Mutations in a nanobody designed against bacterial acyl carrier protein

Target, acyl carrier protein: MTATENRLQELANENLNISGSADLDVGLSDSDVSSMDAVAFIKLVGKKFNVEIPPEDFAQITSLRALGAYLDAQSG

Starting nanobody (numbered sequentially, like the target): QVQLVESGGGLVQTGGSLRLSCAASGRSVSDYGYGWFRQAPGKEREFVSSISAGGGSTFYANSVKGRFTISRDNAKNTVYLQMNSLKAEDTAVYYCAAIAGSSLKGRDDELYDYWGQGTQVTVSS

The two are predicted to dock like this:
Amino acid sequence: MTATENRLQELANENLNISGSADLDVGLSDSDVSSMDAVAFIKLVGKKFNVEIPPEDFAQITSLRALGAYLDAQSG
Amino acid sequence: QVQLVESGGGLVQTGGSLRLSCAASGRSVSDYGYGWFRQAPGKEREFVSSISAGGGSTFYANSVKGRFTISRDNAKNTVYLQMNSLKAEDTAVYYCAAIAGSSLKGRDDELYDYWGQGTQVTVSS
Repeated sequence: MTATENRLQELANENLNISGSADLDVGLSDSDVSSMDAVAFIKLVGKKFNVEIPPEDFAQITSLRALGAYLDAQSG
Repeated sequence: QVQLVESGGGLVQTGGSLRLSCAASGRSVSDYGYGWFRQAPGKEREFVSSISAGGGSTFYANSVKGRFTISRDNAKNTVYLQMNSLKAEDTAVYYCAAIAGSSLKGRDDELYDYWGQGTQVTVSS
């Protein structure tokens, strides 16, 4: 797991109400987490990583793994 | 827009009890989750408790578990924090906060979009 992925798991465990520990396959596309809760979480992650995540990009962010990949692509 | 007004703070002796209220007004306030946070002088603001929009899920900081109880009355659009067995370390300004969302744990204050002005709780021996 990357440092980004570790950080995302920590944030998810602190803030998402999911069964057990968050893994990278936790769904953010109205599956494991409601769309409203997912939007709030993605915004929080953007603040923590200092990355602006525009709403048009939320559709590609379907899991914690996808969010990690998104963040890594933005930071270069 | 959501407006939050806390009340019920005051001076209480160690071991005593207080009930804080957070009156919410605005559009669709029954669909919000709510949290209580507190800040003592010279310290960072810390999570105390939260309740989901439906009221089915509640969460607590370890330091307050068993002593504090969060609840909500959607008919009155009010969130309560019942604080029992108060200790000197509970002295702080207590803030109510709100976010649109149904089931978040809500431990991180950066999740919340709306905040009250705070109510002072002082616990004396």

All structures and outcomes below were predicted by computation, and none has been tested experimentally.

1. The binder's CDR3 received p.Gly101Tyr and p.Arg107Tyr. Gly101 had grazed target Met36 and Asp37, while Arg107 had rested against target Glu14 and made a backbone hydrogen bond to Asn15. The variant came out behind in the prediction, leaving the starting design as the incumbent. Tyr101 packed on Met36, but Tyr107 only brushed Glu14. Binder Ser103 also lost its bond to target Asn17, and binder Leu111 its contact with target Ala40. These losses probably outweighed the new packing.

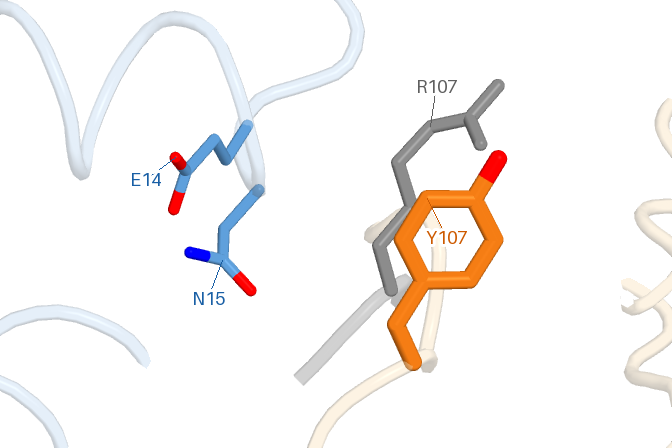
p.Arg107Tyr beside target Glu14 and Asn15, with the old side chain gray, the new one orange and target residues blue. Only one of the repeated predictions is pictured each time, with dashes for its possible hydrogen bonds; a bond that most other predictions lack is treated as absent in the text.

2. This variant combined p.Ala100Ile, p.Leu104Pro and p.Asp108Leu in CDR3. Ala100 had skimmed target Met36, and Leu104 had packed on target Leu16 and Asp37. Asp108 had lain near target Glu14, touched Asn15 and Leu44, and formed a salt bridge with Lys48. The combination was predicted to be severely damaging. No reliable binding pose emerged; removal of the salt bridge and proline's constraint on the backbone were both plausible causes.

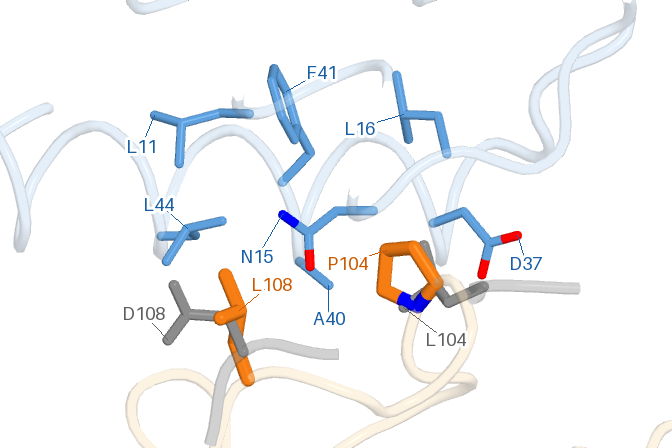
p.Asp108Leu and p.Leu104Pro, with target residues including Asn15, Leu16, Asp37 and Leu44.

3. The mutations were p.Gly54Ser in CDR2 and p.Ser103Asn in CDR3. Gly54 had made no lasting target contact. Ser103 had formed backbone hydrogen bonds with target Asn17 and Asp37, and a side-chain bond with Asp37. The pair was predicted to be tolerated, with no clear gain, and was not adopted. Ser54 remained uninvolved, and Asn103 kept the backbone bonds, suggesting that serine's hydroxyl was dispensable.

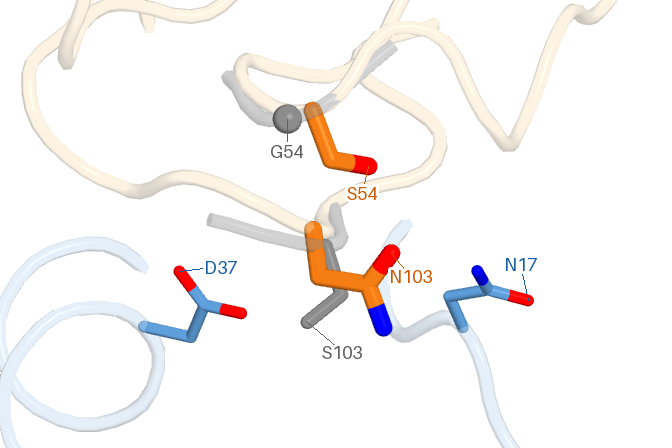
p.Ser103Asn and p.Gly54Ser, with target Asn17 and Asp37.

4. Next, p.Ser103Asn was paired with p.Asp109Ser, also in CDR3. Ser103 had bonded to target Asn17 and Asp37, whereas Asp109 had no consistent partner. The variant was superior by the score and became the incumbent. Asn103 now packed against Asn17 and hydrogen-bonded to it through its side chain, while keeping the backbone bond to Asp37. Ser109 made no stable contact, although removing a negative charge may have helped against an acidic target. Neither mutation could be credited alone.

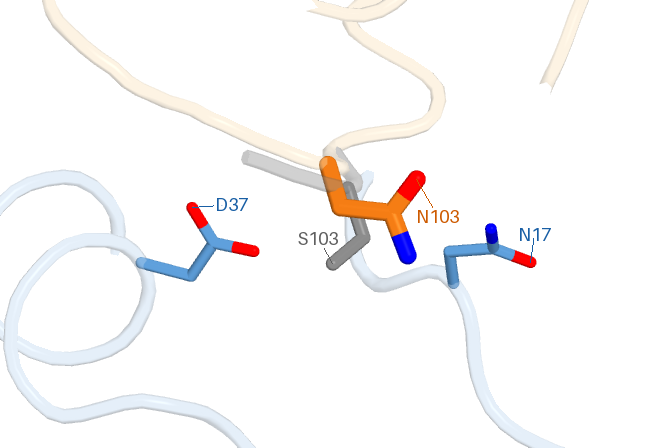
p.Ser103Asn beside target Asn17 and Asp37.

5. The new incumbent received p.Leu104His and p.Arg107Tyr. Leu104 had lain against target Leu16 and Asp37, and Arg107 had engaged target Glu14 and Asn15. Together the mutations were expected to reduce affinity sharply. The complex could not be modelled with confidence. Since Tyr107 had allowed a pose in variant 1, the polar ring at 104 was the likelier cause.

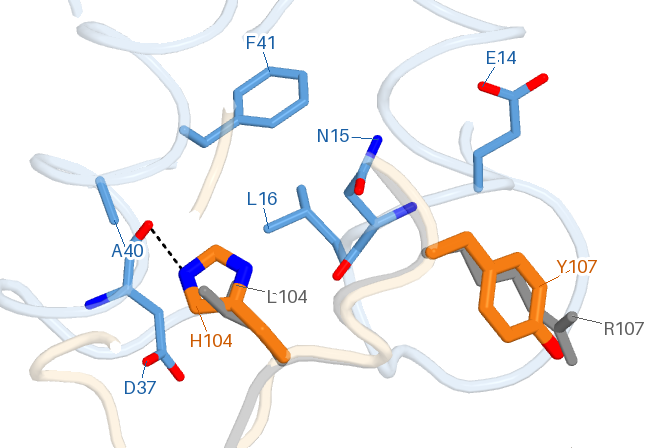
p.Leu104His and p.Arg107Tyr, with target residues including Glu14, Asn15, Leu16 and Asp37.

6. Here p.Asn103Leu, p.Leu104Tyr and p.Leu111Arg were introduced, all in CDR3. Asn103 had bonded to target Asn17 and Asp37, Leu104 had touched Leu16 and Asp37, and Leu111 had packed on target Ala40 and Leu44. The variant fell far behind in the prediction. Its position on the target was unresolved. Losing an amide, adding an aromatic ring and placing a charge against a nonpolar patch could each have contributed.

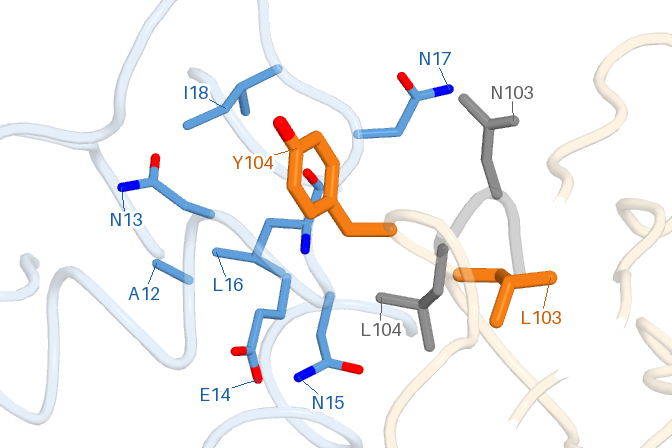
p.Leu104Tyr and p.Asn103Leu laid onto the earlier design's pose, near target residues including Asn15, Leu16 and Asn17.

7. The neighbouring CDR3 mutations p.Lys105Leu and p.Gly106Glu followed. Lys105 had stretched along target Glu14, Asn15, Leu16 and Asn17, hydrogen-bonding to the backbones of Asn13 and Asn15. Gly106 had lightly touched Glu14 and Asn15. The pair was predicted to weaken binding greatly, and no dependable pose was found. Leucine lacks the amine that bonded to Asn13, and glutamate may have crowded the loop or been repelled by Glu14.

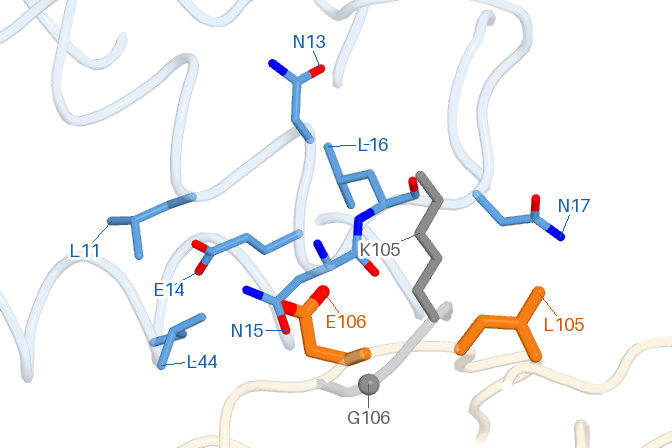
p.Lys105Leu and p.Gly106Glu laid onto the earlier design's pose, near target residues including Asn13, Glu14 and Asn15.

8. This variant carried p.Ser102Pro and p.Leu104Thr. In CDR3, Ser102 had only skirted target Met36 and Asp37, while Leu104 had packed on Leu16 and Asp37. The result was far inferior by the score, with no trustworthy arrangement of the chains. Proline may have distorted the loop, and the shorter, more polar threonine may have packed poorly.

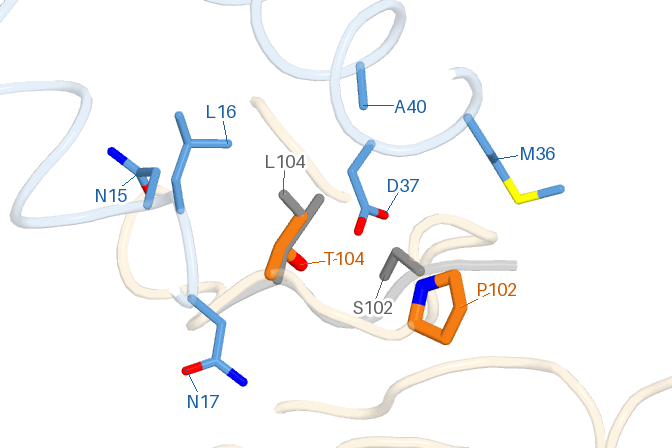
p.Leu104Thr and p.Ser102Pro, with target residues including Leu16, Met36 and Asp37.

9. In CDR2, p.Phe59Gln replaced a ring that had rested on target Asn17. With it came p.Ser102Lys and p.Leu104Lys, at positions that had respectively grazed target Met36 and Asp37 and packed on Leu16 and Asp37. A large loss of affinity was predicted, and the binder's placement was uncertain. Any attraction between the lysines and Asp37 apparently failed to make up for the nonpolar packing removed.

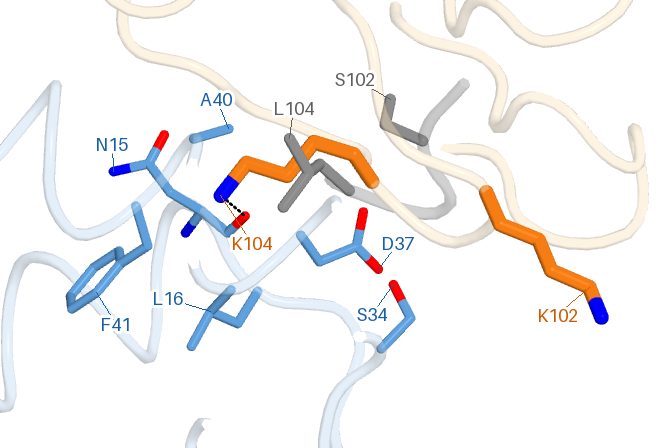
p.Leu104Lys and p.Ser102Lys, with target residues including Leu16, Ser34 and Asp37.

10. The single mutation p.Asn103Ile replaced the residue that had packed on target Asn17 and bonded to Asn17 and Asp37. It was predicted to be highly damaging, leaving no credible pose. Serine and asparagine had both been accommodated here, so the site probably needed a compact polar residue. Isoleucine offers no side-chain hydrogen bond, and its branching may also have strained the loop.

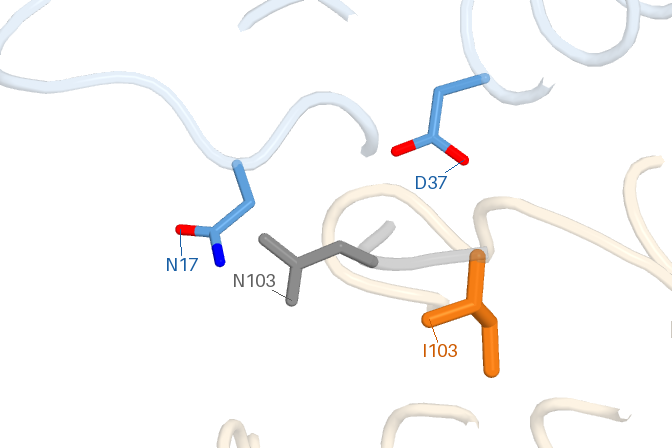
p.Asn103Ile laid onto the earlier design's pose, beside target Asn17 and Asp37.

11. The mutation p.Leu111Met altered the binder residue lying on Ala40 and Leu44 in a target helix. It was predicted to strengthen binding and was carried forward. Met111 kept those contacts and also touched target Asn15 and Phe41. Elsewhere, binder Ile99 came to pack on Ala40, and binder Gly106 formed a backbone hydrogen bond with Asn15. The longer, flexible side chain probably fitted this largely hydrophobic patch better and let the loop settle.

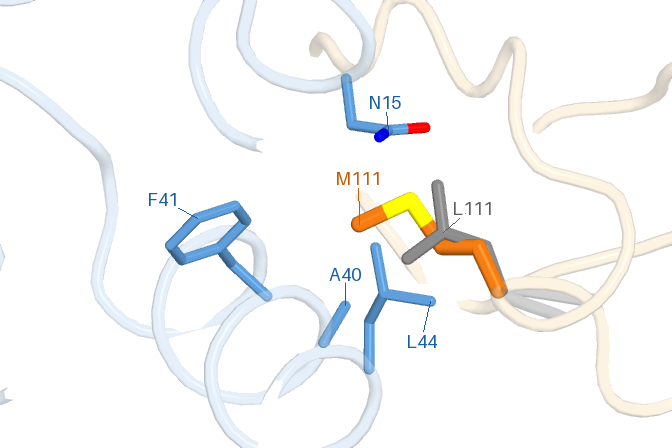
p.Leu111Met among target Asn15, Ala40, Phe41 and Leu44.

12. The updated incumbent received p.Leu104Glu, p.Arg107Val and p.Met111Ile. Leu104 had packed on target Asp37, Arg107 had lain on Glu14 with backbone bonds to Glu14 and Asn15, and Met111 had covered Asn15, Ala40, Phe41 and Leu44. By the score, the variant was greatly inferior. No convincing complex was obtained. Glutamate could have been repelled by Asp37, while valine and isoleucine may have lacked the reach of the residues they replaced.

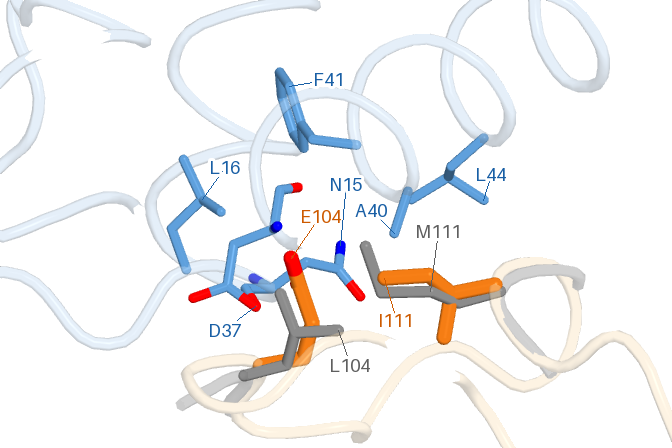
p.Met111Ile and p.Leu104Glu, with target residues including Asp37, Ala40, Phe41 and Leu44.

13. This variant joined p.Asn103Asp, p.Leu104Ile and p.Gly106Tyr. Asn103 had bonded to target Asn17 and Asp37, Leu104 had rested on Asp37, and Gly106 had paired its backbone with that of Asn15. The set was expected to reduce affinity substantially, and its pose remained undetermined. A negative charge near Asp37 or a large ring in place of glycine could explain this; the effect of Ile104 could not be separated.

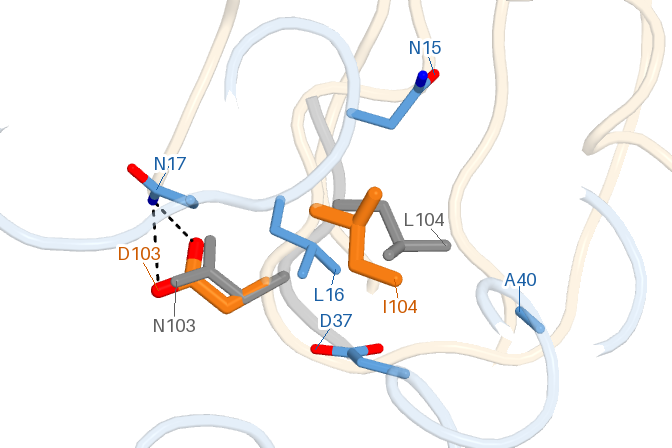
p.Leu104Ile and p.Asn103Asp, with target residues including Leu16, Asn17 and Asp37.

14. The mutations were p.Gly101Leu, p.Asn103Tyr and p.Arg107Lys. Gly101 had brushed target Met36 and Asp37, Asn103 had linked Asn17 and Asp37, and Arg107 had engaged Glu14 and Asn15. The prediction put this variant far behind, without a reliable pose. Lysine preserved the charge at 107, and a bulky residue at 101 had allowed a pose before, so suspicion fell mainly on the size of Tyr103.

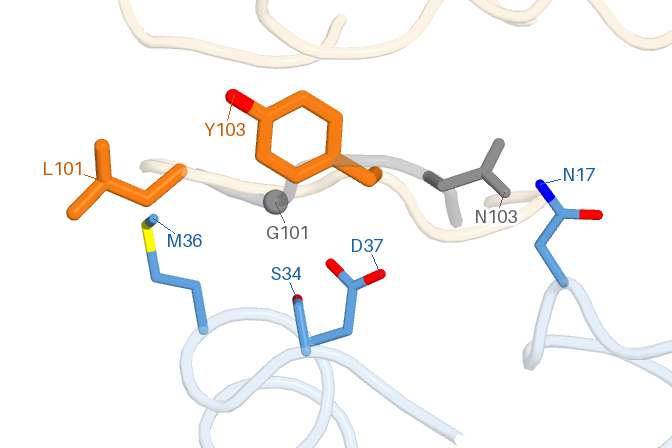
p.Asn103Tyr and p.Gly101Leu, with target Asn17, Ser34, Met36 and Asp37.

15. On its own, p.Ala100Phe enlarged a binder residue that had made only glancing contact with target Met36 and Ala40. Predicted binding was essentially unchanged, and the incumbent stood. Phe100 packed on Met36, so there was apparently room for a ring, but that contact alone brought no clear benefit.

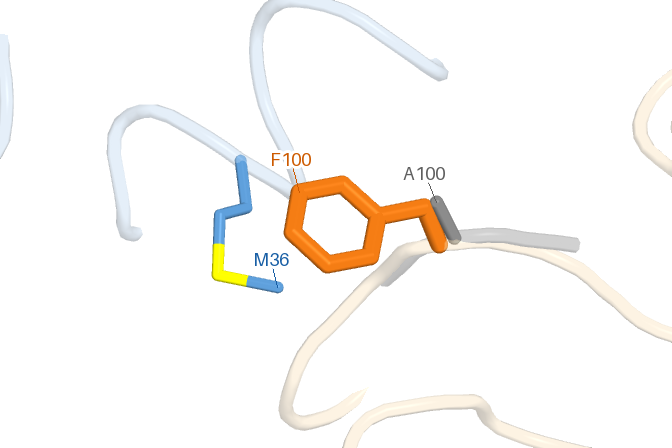
p.Ala100Phe beside target Met36.

16. The mutation p.Leu104Tyr was examined alone, replacing the leucine that had packed on target Asp37. It was predicted to weaken binding drastically, and no well-defined pose remained. The site probably could not hold a large aromatic side chain, which may also have contributed to the outcome of variant 6.

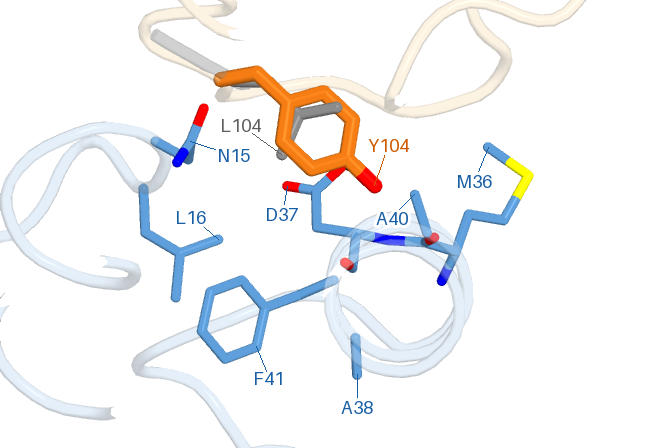
p.Leu104Tyr, with target residues including Leu16, Asp37, Ala40 and Phe41.

17. This variant combined p.Ala100Phe, p.Ser102Asp and p.Leu104Ile. Ala100 had grazed target Met36 and Ala40, Ser102 had by now formed hydrogen bonds with target Ser34 and Asp37, and Leu104 had packed on Asp37. The combination was predicted to be advantageous and became the incumbent. Phe100 and Asp102 both packed on Met36, and Ile104 kept the Asp37 contact. Asp102 retained the bond to Ser34 and the backbone bond to Asp37, despite lying near the latter's like charge. Binder Lys105 lost contact with target Asn17. Fuller coverage of Met36 may have helped, but no single mutation could be credited, and Phe100 alone had made little difference.

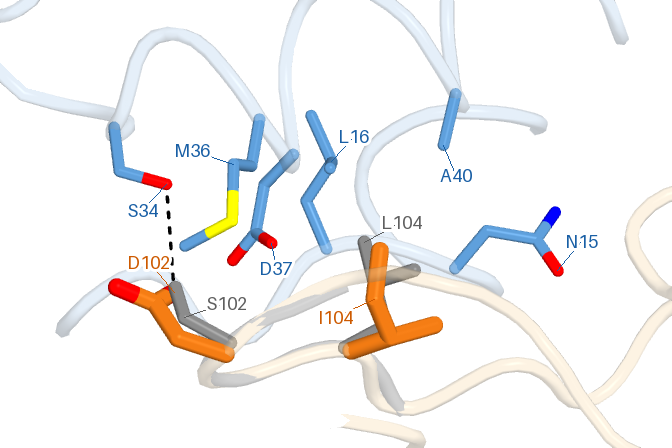
p.Ser102Asp and p.Leu104Ile, with target residues including Ser34, Met36 and Asp37.

Variant 17 was the best design overall and came out far ahead of the starting nanobody, with a confidently predicted interface. It carried p.Ala100Phe, p.Ser102Asp, p.Ser103Asn, p.Leu104Ile, p.Asp109Ser and p.Met111 in place of leucine (p.Leu111Met).

Final sequence: QVQLVESGGGLVQTGGSLRLSCAASGRSVSDYGYGWFRQAPGKEREFVSSISAGGGSTFYANSVKGRFTISRDNAKNTVYLQMNSLKAEDTAVYYCAAIFGDNIKGRDSEMYDYWGQGTQVTVSS

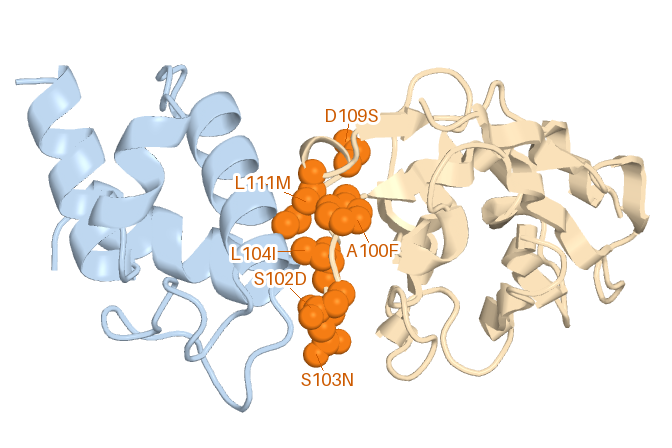
The final complex, with the target pale blue, the binder pale orange and side chains that differ from the start as orange spheres.

The predictions favored an interface carried mainly by CDR3, with CDR2 residues Ser57 and Phe59 assisting at target Asn17. They favored a compact, neutral polar residue at binder position 103, leucine or isoleucine at 104 against target Asp37, and methionine at 111 against target Ala40, Phe41 and Leu44. Serine or aspartate at 102 bonded to target Ser34, and 100 accepted a ring beside target Met36. Every improved design kept binder Lys105, Gly106 and Arg107 along target Asn13 to Leu16, and binder Asp108 and Glu110 paired with target Lys48, although none of these was tested alone.

The clearest substitutions to avoid were isoleucine at 103 and tyrosine at 104. On weaker evidence from combined mutations, the predictions also disfavored other bulky or acidic residues at 103, polar or charged residues at 104, proline at 102 or 104, and large side chains at 106.